# Designing a nanobody against a nuclear transport factor 2 family protein

The target is a nuclear transport factor 2 family protein from Erythrobacteraceae, possibly a single domain of it, and the binder is a 120-residue nanobody. All structures and binding effects here are computed, not measured in a laboratory.

Target sequence: MTDSGAQRDTLSLLHAVIGGKEPPGALAERIADDAVFHSPVMHTPQEGRDLVMQYLGAALQLFSAYDFCYVREIVDGREAMLEFTLTIEGTFVNGIDVISFDEAGNINDFKVFLRPLQGMQKVREKMMAQMARG

Starting design: QVQLVETGGGLVQAGGSLRLSCAASGNISSVFAFGWFRQAPGKQRELVAAIFPGGDTYYADSVKGRFTISRDNTKGSVYLQMNSLKPEDTAVYYCAAIEISPEFSFYTYWGRGTQVTVSS

Predicted structure:
Amino acid sequence: MTDSGAQRDTLSLLHAVIGGKEPPGALAERIADDAVFHSPVMHTPQEGRDLVMQYLGAALQLFSAYDFCYVREIVDGREAMLEFTLTIEGTFVNGIDVISFDEAGNINDFKVFLRPLQGMQKVREKMMAQMARG
Amino acid sequence: QVQLVETGGGLVQAGGSLRLSCAASGNISSVFAFGWFRQAPGKQRELVAAIFPGGDTYYADSVKGRFTISRDNTKGSVYLQMNSLKPEDTAVYYCAAIEISPEFSFYTYWGRGTQVTVSS
């Protein structure tokens, strides 16, 4: 109960951020100090709360503009899989957030997988374009 | 604030090599990523290469396999090694420092640019 309660609160906050009810920065208090983020397009995992928030926050900002919707959620113990869809300028993107939680209910691992190839390429393209515009 | 100064541009024959350097100064600890962009006459500025925390890199398809971006974290320097240069690589090359704001928007600092000219 207590462990699953804190974890459930963290998941609820993630949904609230995606739905625009909370700013992405609200998640920072639910990211473990030693958390790791695994980008769908880059090899090297990003370690530590600050880097995880930077990558996750940037992804959430990008995705929120393109009809991001969680469509399936599976939770077992301290693991969650949240399937989502979005559409970027007519290109369909389907992905999974695979999330692990520590005993305090904080995110300590966040991994993103995307399909199809054209969707993954479009996400990368838009992220790089945002960096170019400043 | 971040200040960027590019050096190493110049005139080179096709097939030759150049190494661009970018000296970054100021509050560089907040920089998320560095990039090299280029702008040819009459064209829009385009991303050429970027380097991210942990050392992962990105390259535009037109330069992949010929250009290498690298970073010296101790000196705050970013480099672009350009091999097998083609006349199509002629452009002003800009160093860029990319920050992520507290609102998770990108903000980009630009250098003044250095000219690269590749002759036939």
């Amino acid at each position: 109960m207590t462990d699953s309660g804190a974890q459930r609160d963290t998941l609820s906050l993630l949904h609230a951020v995606i739905g625009g009810k909370e700013p992405p920065g609200a998640l920072a208090e639910r990211i473990a100090d030693d958390a790791v983020f695994h980008s769908p397009v880059m090899h090297t995992p990003q370690e530590g709360r600050d880097l995880v928030m930077q990558y996750l926050g940037a992804a959430l900002q990008l995705f929120s503009a393109y009809d991001f919707c969680y469509v399936r959620e599976i939770v077992d113990g301290r693991e969650a899989m949240l399937e989502f869809t979005l559409t970027i300028e007519g290109t369909f993107v389907n992905g999974i957030d695979v999330i692990s939680f520590d005993e305090a209910g904080n995110i300590n691992d966040f991994k993103v997988f995307l399909r199809p190839l054209q969707g993954m390429q479009k996400v990368r393209e838009k992220m790089m374009a945002q960096m170019a515009r400043g | 604030q971040v200040q960027l100064v590019e050096t190493g541009g110049g005139l080179v024959q096709a097939g030759g090599s150049l190494r661009l350097s970018c000296a970054a100064s100021g509050n560089i600890s907040s920089v998320f990523a560095f990039g090299w962009f280029r702008q040819a006459p009459g064209k829009q500025r385009e991303l050429v290469a970027a380097i991210f925390p942990g050392g992962d890199t990105y390259y535009a398809d037109s330069v992949k396999g010929r250009f290498t971006i690298s970073r010296d974290n101790t000196k705050g320097s970013v480099y672009l090694q350009m091999n097998s240069l083609k006349p199509e690589d002629t452009a002003v090359y800009y160093c860029a420092a990319i920050e992520i704001s507290p609102e998770f928007s990108f903000y980009t600092y630009w250098g003044r640019g250095t000219q690269v000219t590749v002759s036939s």

Numbering runs sequentially along each chain rather than following an antibody scheme.

In the starting design, CDR1 lays F32 against the target's Q54 and Y55. In CDR2, F52 and Y58 cover target residues M42, R124, M128 and M131, while P53 and D56 hydrogen-bond to the target loop running from H43 to Q46. CDR3 stretches from the target's P24 to its M131, and framework residues F37 and L47 meet target A132 and M128.

Each variant is built on, and compared with, the best design so far, called the template. Edits always name binder residues.

## 1. E103Y/T108F

In CDR3, E103 grazes the target's Q61, and T108 hydrogen-bonds to the backbone of target M131. Taken as a pair, the edits appear in the prediction to disfavor binding strongly.

Y103 stays peripheral, while F108 rests against target M131 and G134. Phenylalanine has no hydroxyl to keep the hydrogen bond, a plausible cost, though either edit could be responsible.

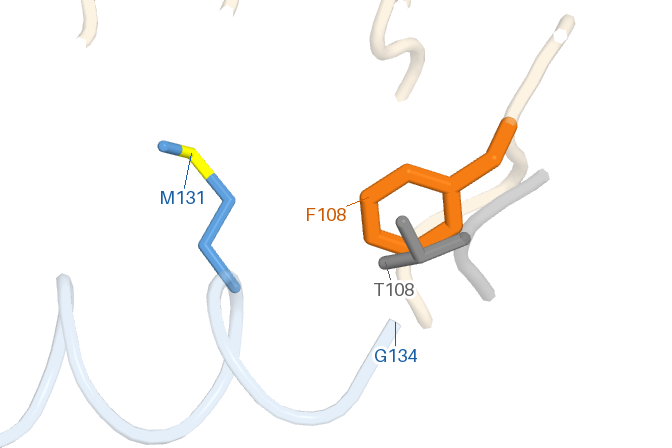
T108F beside target M131 and G134, with the old side chain gray, the new one orange and target residues blue. Each close-up shows one of several predicted models, with close polar atoms joined by dashes; only those that persist from model to model count as bonds in the text.

## 2. F32D/I98L

F32 lies against the target's Q54 and Y55, and I98 in CDR3 against target M131. If these edits were made, binding would probably be severely compromised.

The variant has no reliable modelled placement. Trading an interface aromatic for a small charged group is the likelier cause, but I98L is not tested separately.

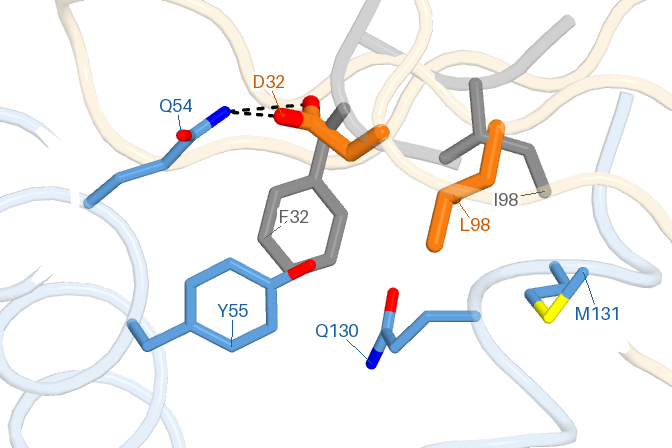
F32D/I98L with target Q54, Y55, Q130 and M131.

## 3. G54N/Y107F

The binder's G54, in CDR2, skims target T44, and Y107 in CDR3 skims target G134. With both edits in place, the binder is predicted to fall far short of the template.

N54 remains marginal, F107 makes no stable contact, and the binder's P53 leaves target L51. These small shifts do not readily explain so large a drop.

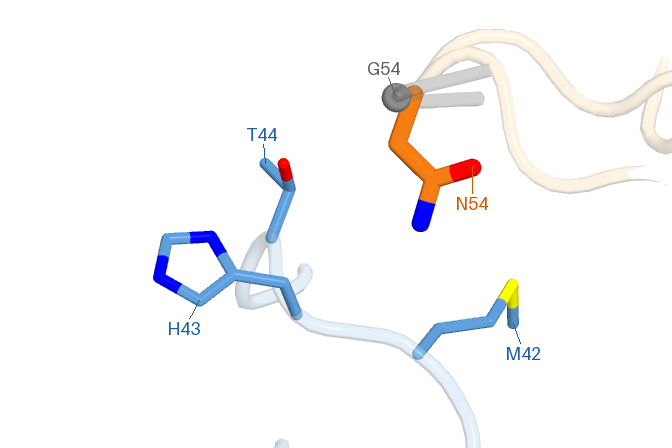
G54N near target M42, H43 and T44, with the old binder laid onto the new pose.

## 4. D56Y/F106S

D56 touches target M42 and hydrogen-bonds to the H43 backbone and to both backbone and side chain of T44. F106, in CDR3, covers target M127, Q130 and M131. The predicted outcome, relative to the template, is a large loss.

No convincing complex emerges. Tyrosine probably cannot reproduce aspartate's compact hydrogen bonding, and serine offers little to methionines; either could suffice.

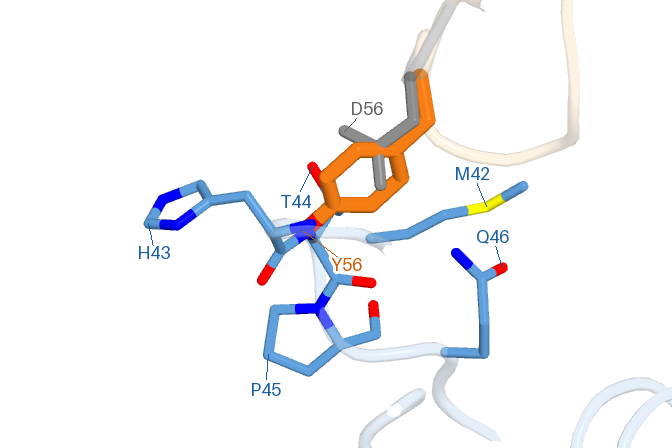
D56Y by target residues M42 through Q46, with the variant laid onto the earlier design's pose.

## 5. G54H

The binder's G54 has only its glancing contact with target T44. For mutant G54H, predicted binding is diminished.

Histidine now presses against T44, but the binder's D56 loses its hydrogen bond to the target's H43 backbone. A side chain here seems to disturb the neighboring polar contacts, or a turn that needs glycine's flexibility.

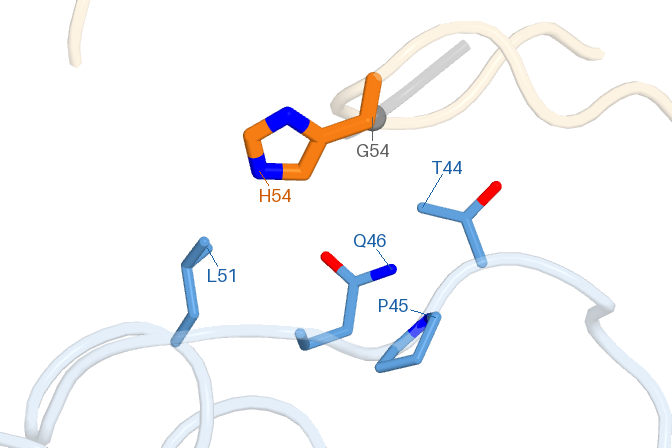
G54H with target T44, P45, Q46 and L51.

## 6. I100V

I100, in CDR3, leans on the target's Q54. Taken on its own, I100V appears to favor binding in the model.

Valine keeps that contact, and backbone hydrogen bonds form from binder V100, S30 and F32 to target Q54, and from F32 to target Y55. A few packing contacts fade elsewhere. The shorter side chain may let CDR1 and CDR3 settle more snugly against this helix. This variant becomes the template.

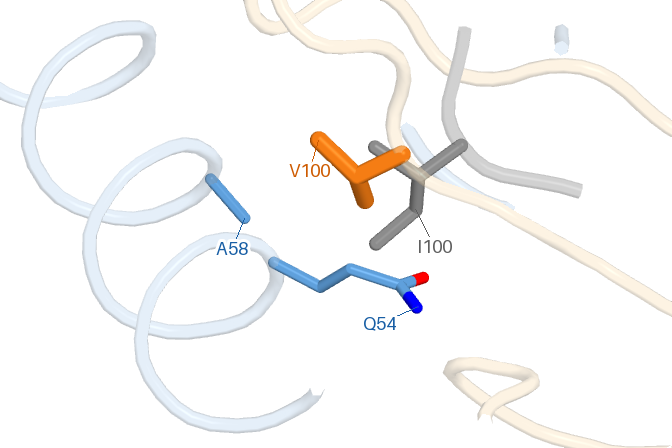
I100V beside target Q54 and A58.

## 7. V100I/F104G

V100 touches and hydrogen-bonds to target Q54, while F104 in CDR3 spans target P24, M53, G57 and L60. If both edits were made, binding would probably be weakened.

I100 keeps the hydrogen bond and also reaches target A58, but G104 only brushes the surface, and F32 loses its bond to target Q54. Undoing the helpful valine edit could account for the decline, so the effect of glycine remains open.

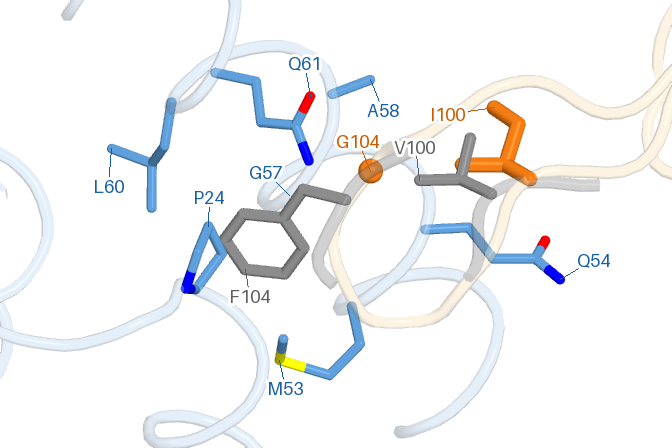
V100I/F104G with target P24, M53, Q54, G57, A58, L60 and Q61.

## 8. P53I

P53 contacts target Q46 and L51, and its backbone hydrogen-bonds to Q46. With P53I in place, the binder is expected to underperform the template by a wide margin.

Isoleucine retains only L51, and the backbone bonds from binder S30 and F32 to the target's Q54–Y55 helix disappear. Proline's rigid ring probably holds CDR2 in a shape that also helps seat CDR1.

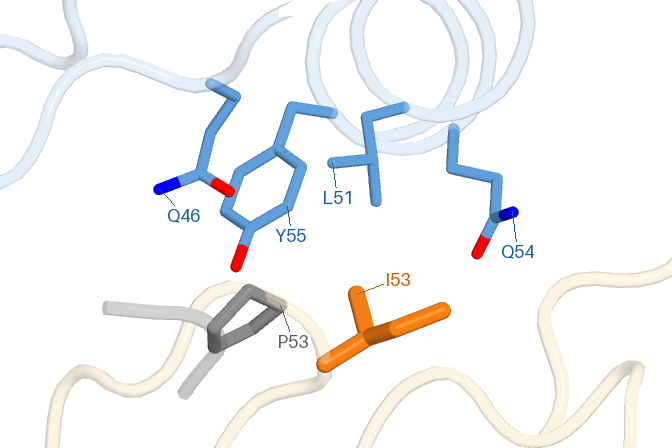
P53I with target Q46, L51, Q54 and Y55.

## 9. P102L/F104G

P102, in CDR3, lightly touches target P24 and G25; F104 spans target P24, M53, G57 and L60. The computed outcome, against the template, is a gain.

L102 rests on G25 and forms a backbone-to-backbone hydrogen bond with it, V100 reaches target A58, and G104 makes only faint contacts. Replacing proline frees a backbone NH, and glycine may help the loop bend into place. The edits cannot be credited separately, but the ring at 104 is evidently dispensable in this setting. Both enter the template.

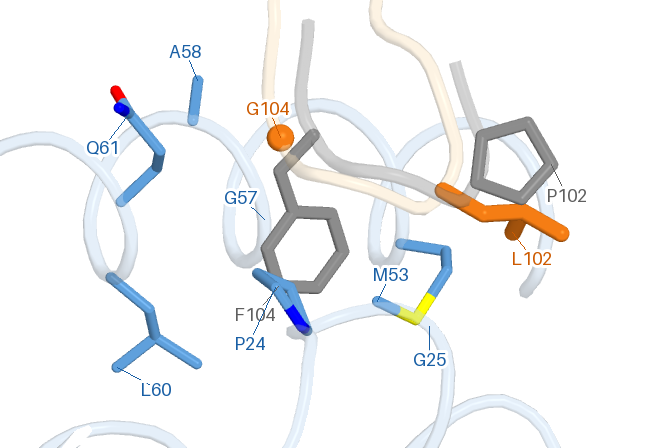
P102L/F104G with target P24, G25, M53, G57, A58, L60 and Q61.

## 10. V31A/E103D

V31, in CDR1, grazes target L51 and Q54, and E103 grazes target P24 and Q61. For this double mutant, predicted binding is greatly diminished.

A31 stays marginal and the D103 backbone hydrogen-bonds to target Q61, but binder S30 and F32 lose their backbone bonds to target Q54. Valine may brace CDR1 from behind, although the pairing leaves this uncertain.

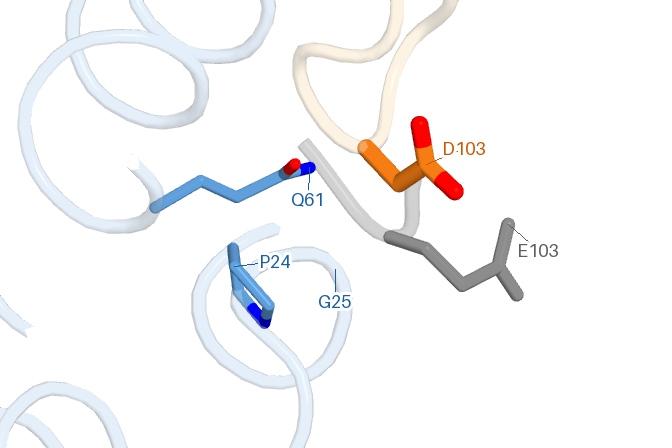
E103D near target P24, G25 and Q61.

## 11. F32I/G104R

F32 now sits among target Q54, Y55 and M131, with backbone hydrogen bonds to the first two. G104 brushes target P24, G57, A58 and Q61. Taken together, the edits appear to disfavor predicted binding heavily.

The binder cannot be placed with confidence. As with F32D, losing the broad aromatic face may be the problem, though a long, charged arginine could also disrupt CDR3.

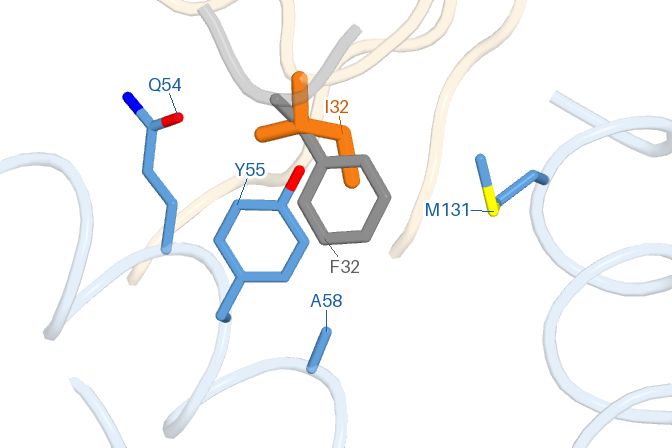
F32I with target Q54, Y55, A58 and M131.

## 12. G54L/F106M

The binder's G54 skims target T44, and F106 bridges target A58, M127, Q130 and M131. If these edits were made, binding would probably be much poorer.

The binder shifts position. L54 meets T44, M106 keeps only Q130 and M131, and CDR1 loses its backbone bonds to target Q54 and Y55. Another side chain at binder position 54 may again strain CDR2, and methionine seems to span less than the ring does.

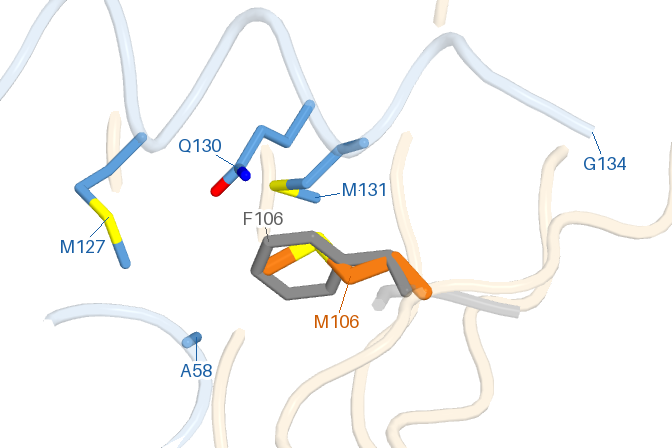
F106M with target A58, M127, Q130, M131 and G134.

## 13. F52E/F106L

F52 nestles among target M42, M128 and M131, while F106 covers target A58, M127, Q130 and M131. With these edits in place, the binder is predicted to trail the template badly.

No dependable binding arrangement is found. Burying glutamate among methionines is likely costly, and leucine may add to the damage by covering less surface.

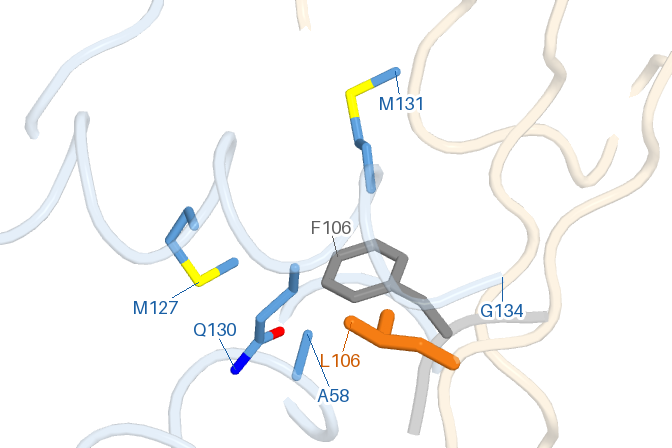
F106L with target A58, M127, Q130, M131 and G134.

## 14. E99F/E103D

Both CDR3 glutamates are peripheral: E99 just reaches target Q54, and E103 target P24 and Q61. The predicted outcome, compared with the template, is a gain.

F99 and D103 are equally peripheral, and F32 even loses its hydrogen bond to target Q54, so contacts do not explain the improvement. E103D occurs in both a loss and a gain, which makes V31A the stronger suspect in variant 10, although the templates differ. Both edits are carried forward.

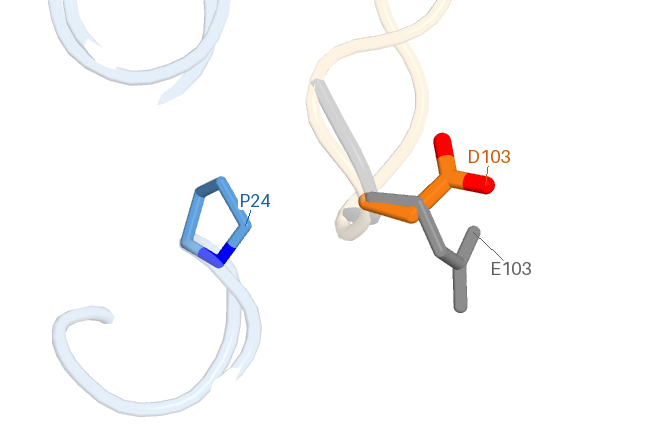
E103D near target P24.

## 15. F52Q/I98R

F52 lies among target M42, M128 and M131, and I98 also touches M131. For mutant F52Q/I98R, expected binding is sharply diminished.

The model gives no trustworthy complex. Both edits bring polar groups to a methionine-rich surface, which probably offers little in return for the water they must shed.

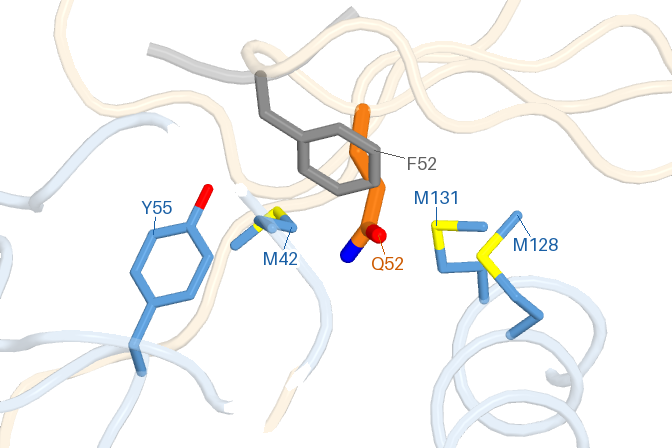
F52Q with target M42, Y55, M128 and M131.

## What this target wants from a binder

The best design is variant 14, which carries E99F/I100V/P102L/E103D/F104G, all in CDR3. It is predicted to bind far better than the starting design, with a confidently modelled interface.

Final design: QVQLVETGGGLVQAGGSLRLSCAASGNISSVFAFGWFRQAPGKQRELVAAIFPGGDTYYADSVKGRFTISRDNTKGSVYLQMNSLKPEDTAVYYCAAIFVSLDGSFYTYWGRGTQVTVSS

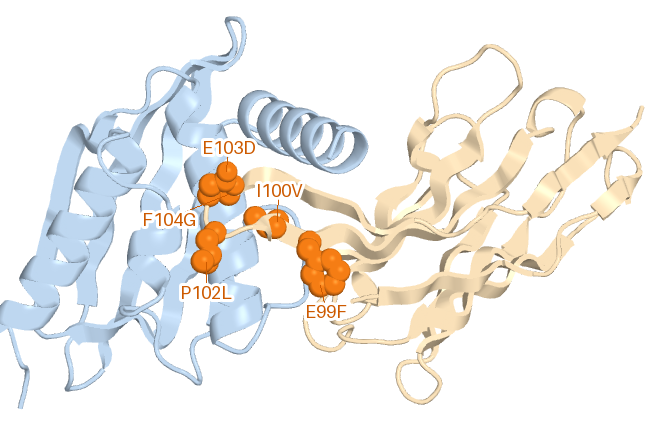
The final complex, with the target pale blue, the binder pale orange and side chains that differ from the start as orange spheres.

The predictions favor nonpolar cover for the target's M42, M127, M128 and M131, supplied by binder F32, F52, Y58, I98 and F106. Every variant replacing F32, F52 or F106 does far worse, even with another hydrophobic residue, though each also carries a second edit.

At the target's Q54–Y55 helix, they favor backbone hydrogen bonds from binder S30, F32 and V100, with valine preferred to isoleucine at 100. At the H43–T44 loop, they favor keeping the binder's rigid P53, flexible G54 and hydrogen-bonding D56. Near target G25, they favor L102 together with G104, and at the target's far end a small polar T108, which finally hydrogen-bonds to the G134 backbone.

The changes to avoid are polar or charged groups facing the methionines, side chains at binder position 54, and edits that unseat CDR1. A new local contact often accompanies a worse prediction when hydrogen bonds are lost elsewhere.